# A nanobody against a Streptomyces barstar-domain protein

A glutamate at the start of a helix, contacted by all three CDRs of the starting nanobody, marked this site on a barstar (barnase inhibitor) domain-containing protein from Streptomyces. All structures and binding effects described here came from computation rather than experiment.

Target sequence: MPKKTPPTELVVDLRGRSFDTLDEFWDAVAGPLGLPEGFGRNPDALRDTLQAGGVSEVVDSYDVIVVHADKRGIFASRDHETRALRTAFAGRRSQLLAHPLS

Starting nanobody: EVQLVESGGGVVQPGGSLRLSCAASGFAISLATMYWYRQAAGIERELIASITRRGNTRYVDSVKGRFTISRDNSENTMYLQMNSLRAEDTGLYYCAAREYYEVDGGVYPGDDYWGQGTLVTVSS

A model of the two together, with the target as the first chain:
């Protein structure tokens, strides 16, 4: 088959899961986002990876990264680190969508 | 059998320079994103620099402007030029590689490989 252009959007769907710690979130996205071992596991490192690139060729091969999560656990929290995480996705190349539970 | 072998470590004074090499065998580095990690005593190793298959580079803030990662695919070797070295740069430096493959336009990670490390000591 001829080589195709990569899709414009990488979707990481985490709905149906609850994350009680940020470490659980980092573990969940490392694979789908192709994050290398020793990735900083903090919002600033994630923002650099998502917006500037150069760390994961999975991320770099798509125009937009979209993460879906349920609004529960850490994603229902108002602490500063959770807010920083949401801010890391708030760029032109990414979205974090925390869905209300129904 | 894949191997990554680091070399070029040593003892250097603050403000000095070193050039590390990572020679690969058993796979072509042209298929991989290449990484340098640093591990100081008692601390988890940290990713400090990366260079993608296409040549895009990233650095952690602590080494930006001082360290330069590069690759020579024809020699199957990656390099780290370290300038303006500081005492806090002391540590064991590892190279690592992550292969990628493409299926129907998608890019997927393959195997990861690690070197054994080369020691850099910055002291007066």
């Amino acid at each position: 088959m001829p080589k195709k252009t990569p899709p414009t959007e990488l979707v990481v769907d985490l709905r149906g899961r609850s994350f009680d710690t940020l470490d659980e979130f980092w573990d969940a996205v490392a694979g789908p986002l192709g994050l290398p071992e020793g990735f900083g596991r903090n919002p600033d490192a994630l923002r650099d990876t998502l917006q500037a690139g150069g760390v994961s060729e999975v991320v770099d091969s798509y125009d937009v990264i979209v993460v879906h999560a349920d609004k529960r656990g850490i994603f229902a929290s108002r602490d500063h680190e959770t807010r920083a995480l949401r801010t890391a996705f708030a760029g032109r190349r990414s979205q974090l969508l925390a869905h209300p539970l129904s | 059998e894949v191997q990554l072998v680091e070399s070029g470590g040593g003892v250097v004074q603050p403000g000095g320079s070193l050039r590390l090499s990572c020679a690969a065998s058993g796979f072509a580095i042209s298929l991989a994103t290449m990484y340098w990690y640093r591990q100081a005593a008692g601390i988890e190793r940290e990713l400090i620099a990366s260079i993608t298959r296409r040549g895009n580079t990233r650095y952690v803030d602590s080494v930006k402007g001082r360290f330069t990662i590069s690759r020579d695919n024809s020699e199957n070797t990656m390099y780290l030029q370290m300038n303006s070295l500081r005492a806090e740069d002391t540590g064991l430096y590892y190279c690592a590689a992550r292969e990628y493959y493409e299926v129907d336009g998608g890019v997927y990670p393959g195997d990861d490989y690690w070197g054994q490390g080369t020691l850099v000591t910055v002291s007066s």

Residues are numbered sequentially along each chain, not by an antibody scheme. The glutamate, target Glu57, met the binder's Thr33, Thr52, Arg53 and Tyr100. The site also included two glycine-rich target loop segments, Gly53 to Ser56 and Gly34 to Phe39. Each mutant was built on the best design so far, the incumbent, and compared with it.

## CDR2 beside target Asp48

R58K replaced a binder arginine that formed a salt bridge with target Asp48, lay against Ala52 through Val55 and hydrogen-bonded to the Gly53 backbone. The mutant came out behind in the prediction. It could not be placed reliably on the target, suggesting that positive charge alone did not reproduce arginine's role.

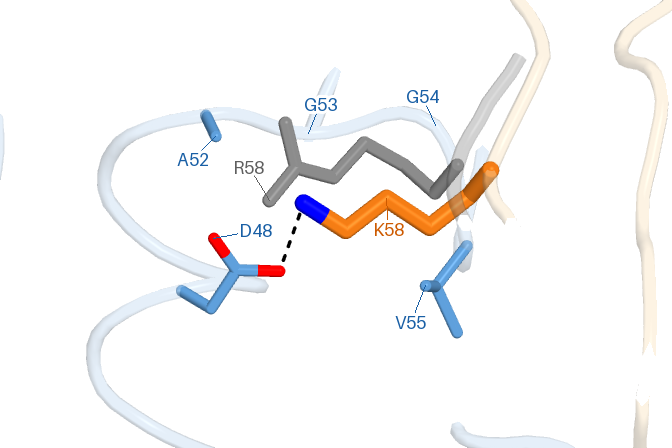
R58K beside target Asp48 and Ala52 through Val55, with the old side chain gray, the new one orange and target residues blue. Throughout, dashed lines are the polar contacts of just the one model drawn; the text counts only contacts that most of the models share.

R58S exchanged the same arginine, with its salt bridge and loop contacts, for a small polar residue. The prediction put it ahead, and it became the incumbent. Ser58 simply rested against target Gly54. The salt bridge was apparently dispensable, though the contacts did not explain the gain.

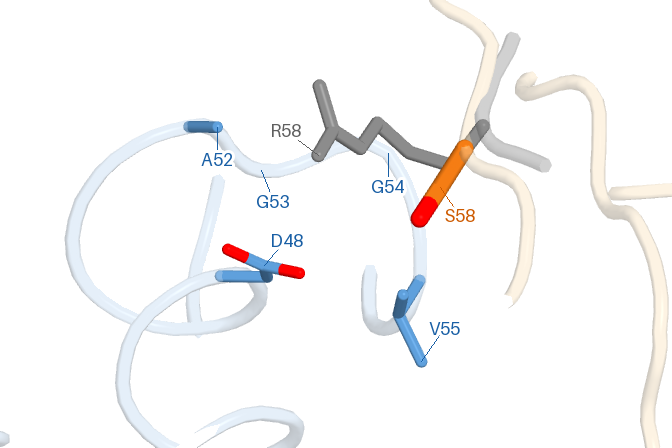
R58S with target Asp48 and Ala52 through Val55.

## CDR3 and CDR2 around target Glu57 and the loops

V107P altered a CDR3 valine that lay against target Glu57 and Ser61. This mutant fell behind in the prediction. Proline kept both contacts, and binder Tyr37 gained one with target Gly38, so the cost may have come from constraining the CDR3 backbone.

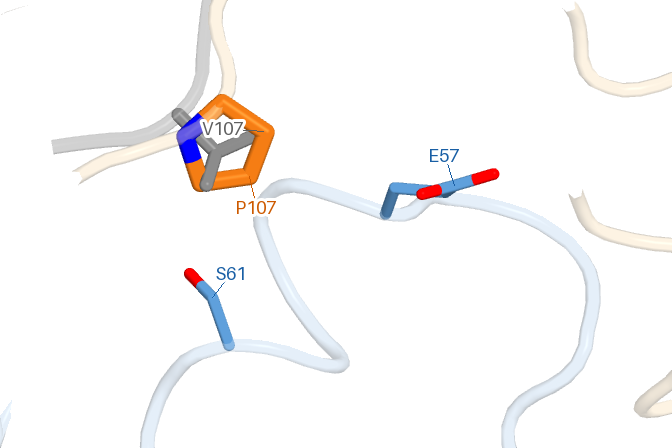
V107P with target Glu57 and Ser61.

R98L removed a CDR3 arginine that hydrogen-bonded to the backbone of target Gly34. It came out behind the incumbent. Leu98 found no lasting partner, although binder Tyr100 gained contact with target Val58. In this background, the lost hydrogen bond probably went uncompensated.

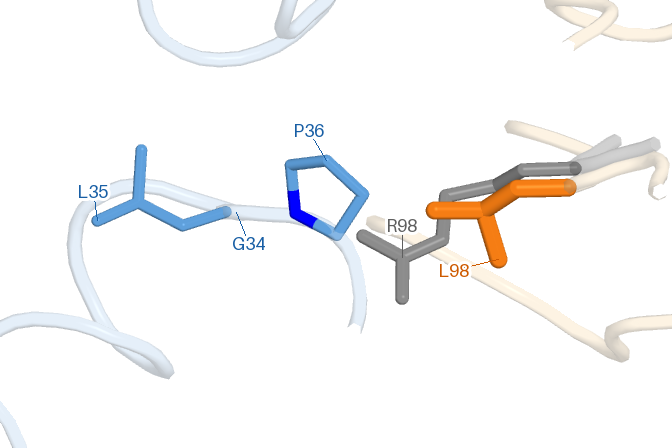
R98L with target Gly34, Leu35 and Pro36.

T52S took a methyl group from a CDR2 threonine nestled against target Gly54 and Glu57. The prediction placed the mutant behind. Serine only grazed those residues and Asp60, while binder Tyr37 picked up target Gly38. The methyl likely supplied useful close packing.

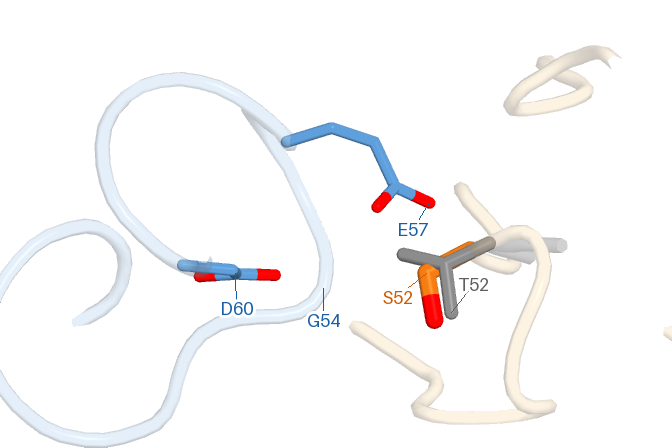
T52S with target Gly54, Glu57 and Asp60.

R54L/N56Q/R98A changed binder Arg54, which had no stable contact, Asn56, which brushed target Gly54, and Arg98, which bonded to target Gly34. The combination came out far behind, with no dependable model of the complex. Losing the Gly34 bond may have contributed, but the three effects could not be separated.

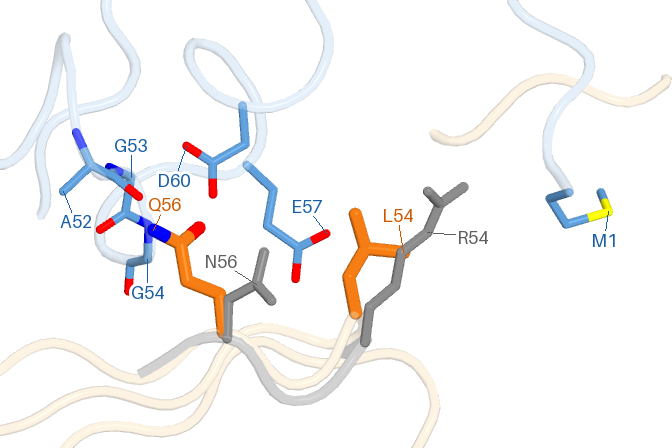
N56Q and R54L laid onto the incumbent's pose, near target Gly54, Glu57 and Asp60.

V107H put histidine in place of the valine touching target Glu57 and Ser61. It finished behind in the prediction. His107 retained only the Ser61 contact. Taken with the proline result, this suggested that a compact, branched side chain suited this spot against the helix.

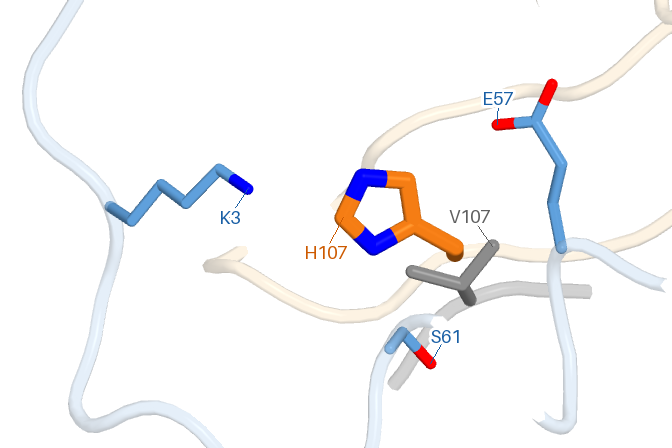
V107H with target Lys3, Glu57 and Ser61.

## The CDRs along target Gly53 to Glu57

S50R/T52N/T57S changed three CDR2 residues: Ser50 hydrogen-bonded to the target's Gly54 backbone, Thr52 sat against Gly54 and Glu57, and Thr57 skimmed Gly53 and Gly54. The prediction left this mutant far behind. No reliable binding arrangement emerged. Glycine lets a partner approach closely, so a long arginine may have crowded the loop, though it was never tried alone.

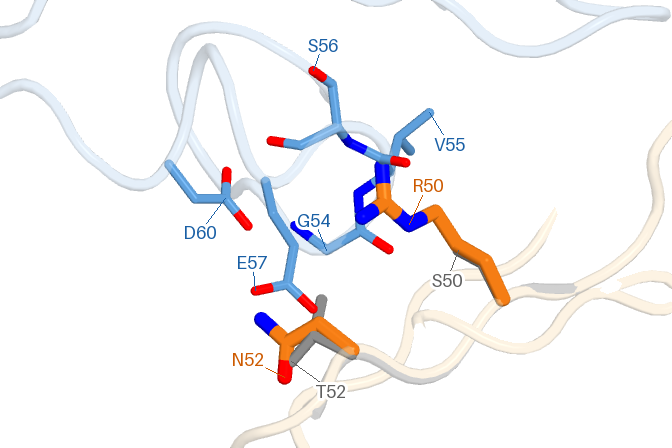
T52N and S50R laid onto the incumbent's pose, beside target Gly54 through Glu57.

Y35F/R54E/Y100Q replaced binder Tyr35, which touched target Pro36 and bonded to the Val55 backbone, the unengaged Arg54, and Tyr100, which lay on target Glu57 and bonded to its backbone. It came out far behind and lacked a trustworthy pose. Disrupting two backbone hydrogen bonds at once was a plausible cause, although the charge reversal could also have mattered.

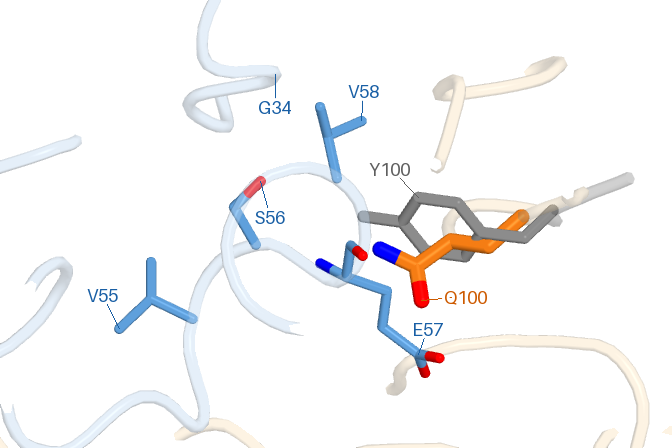
Y100Q laid onto the incumbent's pose, with target Gly34 and Val55 through Val58.

T33K/T52Y/Y100E altered three binder residues around target Glu57: Thr33 hydrogen-bonded to it, Thr52 pressed against it, and Tyr100 held its backbone. This mutant landed far behind in the prediction, its placement uncertain. Extra bulk and a new negative charge near Glu57 may both have interfered.

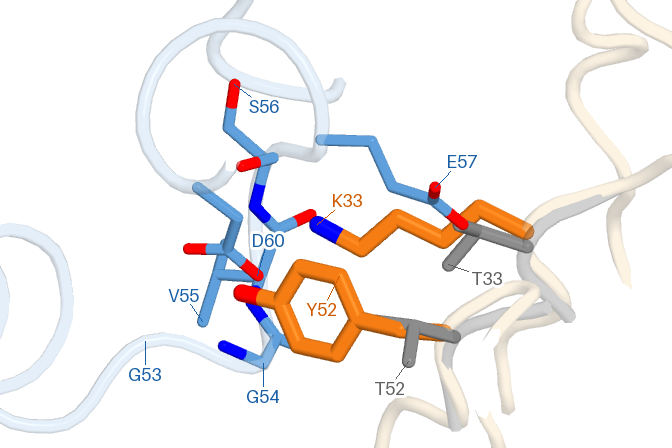
T52Y and T33K laid onto the incumbent's pose, with target Gly53 through Glu57 and Asp60.

## CDR2 and CDR3 across both target loops

T52I/S58N/R98G replaced binder Thr52 and Ser58, both in contact with target Gly54, and Arg98, the partner of target Gly34. The trio came out far behind. With no convincing complex to inspect, crowding near Gly54 and a more flexible CDR3 base remained only possible explanations.

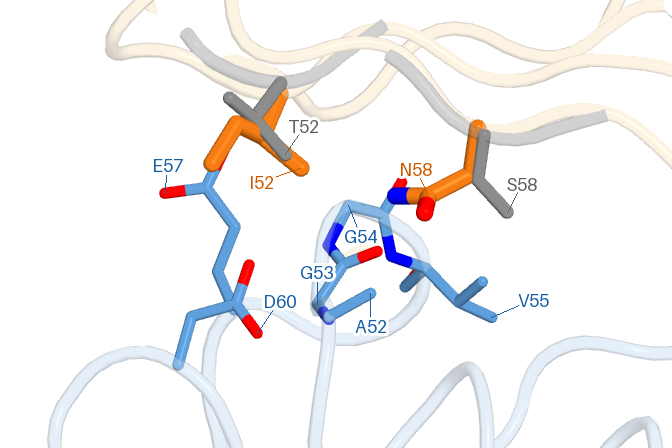
T52I and S58N laid onto the incumbent's pose, with target Ala52 through Val55 and Glu57.

S58Y/R98L/D112E changed binder Ser58, which rested on target Gly54, Arg98, which bonded to target Gly34, and Asp112, which had no persistent contact. The mutant came out far ahead in the prediction, and all three mutations were carried forward.

Tyr58 hydrogen-bonded to target Asp48 and lay against Asp48, Gly54 and Val55. Leu98 met target Pro36, while Glu112 reached Pro36 and Glu37 and bonded to the Glu37 backbone despite their like charges. Binder Tyr35 and Leu47 gained packing against target Val55. Binder Tyr37 traded its contacts with target Glu37 for one with Gly38, and Arg45 lost its salt bridge to Glu37.

Better burial of the nonpolar Pro36 and Val55 probably outweighed those losses. No single mutation could be credited, and since R98L alone had fallen behind, any benefit from leucine seemed to depend on its companions.

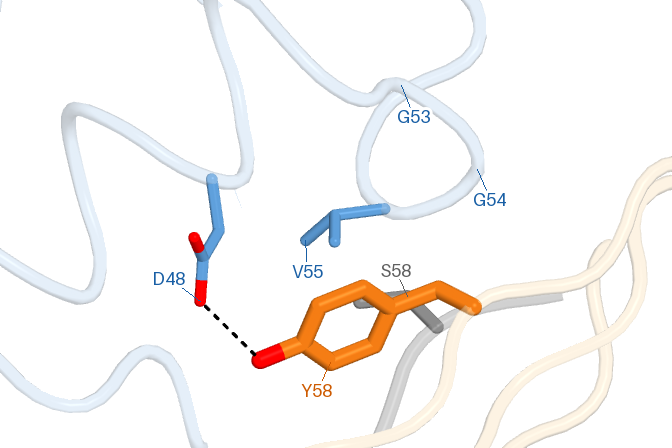
S58Y with target Asp48, Gly53, Gly54 and Val55.

## CDR3 between target Gly34 and Glu57

Y100H replaced a binder tyrosine that now hydrogen-bonded to the backbones of target Gly34 and Glu57 and lay along Ser56, Glu57 and Val58. The prediction put it far behind the new incumbent. His100 touched only Glu57. Binder Tyr37 regained target Glu37 and Leu47 reached Phe39, but the packing of Tyr35 and Leu47 on Val55, and of Leu98 on Pro36, disappeared. The smaller ring apparently could not span the two target segments.

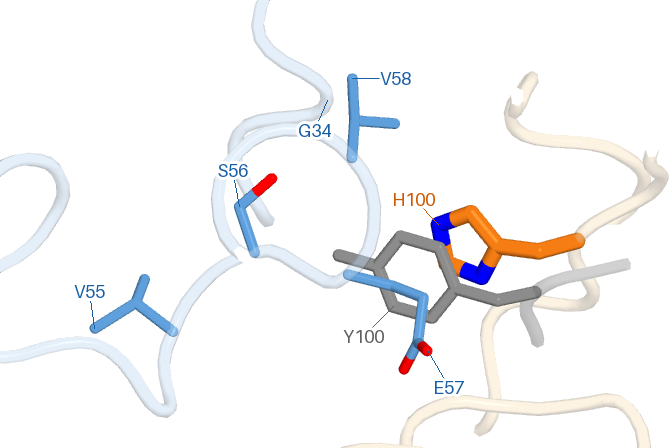
Y100H with target Gly34 and Val55 through Val58.

Y100N substituted a short amide for the same bridging tyrosine. It too came out far behind. Asn100 kept only packing against target Glu57, and the binder lost the Thr33 bond to Glu57, the Tyr58 bond to Asp48 and the Leu98 contact with Pro36. New contacts, including a bond from binder Arg54 to the target's Asp60 backbone, did not compensate. Polarity without reach seemed insufficient.

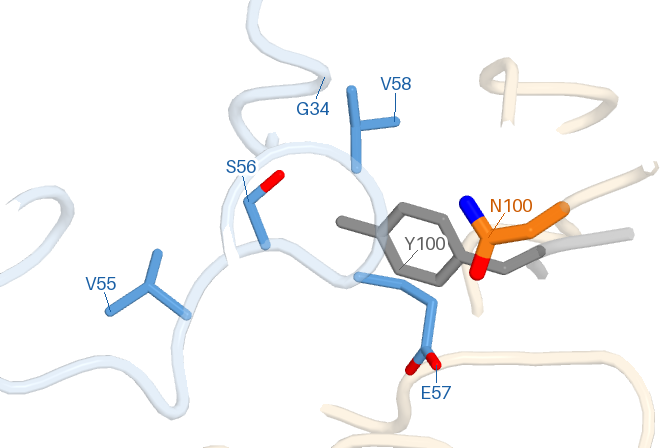
Y100N with target Gly34 and Val55 through Val58.

Y100F removed just the hydroxyl from the tyrosine linking target Gly34 and Glu57. This mutant ended far behind in the prediction. Phe100 still lay against Glu57 and Val58 but made neither backbone bond. Binder Thr52, Leu98 and Trp114 each lost a packing contact, while Tyr37 and Asn56 gained bonds to target Gly38 and Asp60, respectively. The hydroxyl therefore appeared to help seat the wider interface.

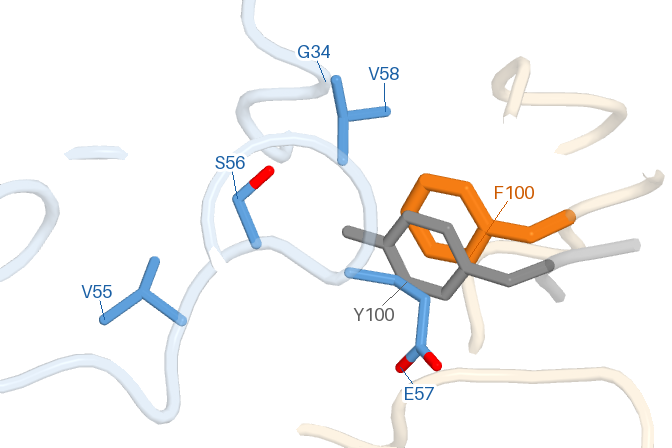
Y100F with target Gly34 and Val55 through Val58.

T33Y/Y100P/P109D changed that tyrosine along with binder Thr33, bonded to target Glu57, and Pro109, resting on target Gly34. It came out far behind, with no credible pose. Proline could not supply tyrosine's hydrogen bonds, a likely factor given the single mutants, but the other two mutations may have added to the cost.

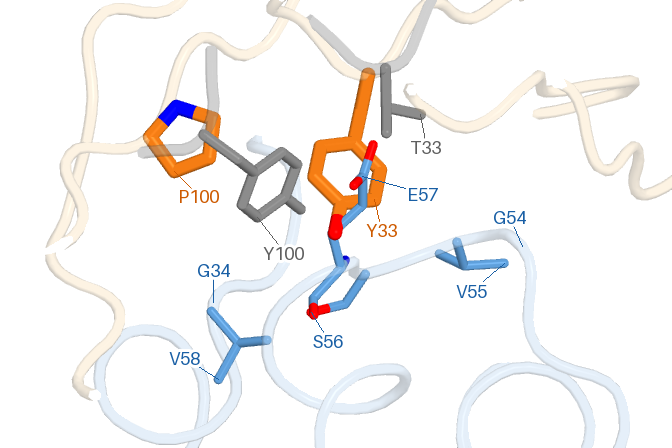
Y100P and T33Y laid onto the incumbent's pose, with target Gly34 and Gly54 through Val58.

## The whole interface

The best design was the starting nanobody with R58Y/R98L/D112E. It came out far ahead of the start in the prediction, with a confidently modelled interface.

Final nanobody: EVQLVESGGGVVQPGGSLRLSCAASGFAISLATMYWYRQAAGIERELIASITRRGNTYYVDSVKGRFTISRDNSENTMYLQMNSLRAEDTGLYYCAALEYYEVDGGVYPGDEYWGQGTLVTVSS

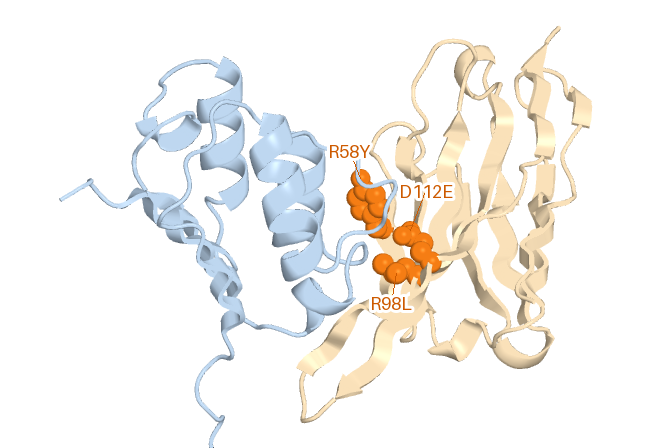
The final complex, with the target pale blue, the binder pale orange and side chains that differ from the start as orange spheres.

The predictions favored a binder that hydrogen-bonded to the target's exposed backbone and covered the nonpolar residues beside it. The clearest preference was tyrosine at binder position 100, bridging target Gly34 and Glu57. Compact, branched Thr52 and Val107 beat their single replacements around Glu57. Binder Thr33 and Arg53 also engaged that glutamate, and Tyr35 and Ser50 bonded to the neighbouring loop backbone, although none of these four was tested alone.

The favored additions came as a set: an aromatic hydrogen-bond donor at binder position 58 facing target Asp48 and Val55, with leucine at 98 and glutamate at 112 over Pro36. The salt bridges to target Asp48 and Glu37 appeared expendable. The predictions disfavored lysine at 58, leucine at 98 on its own, combinations that put bulkier residues at 33, 50 or 52, and every tested replacement of Tyr100.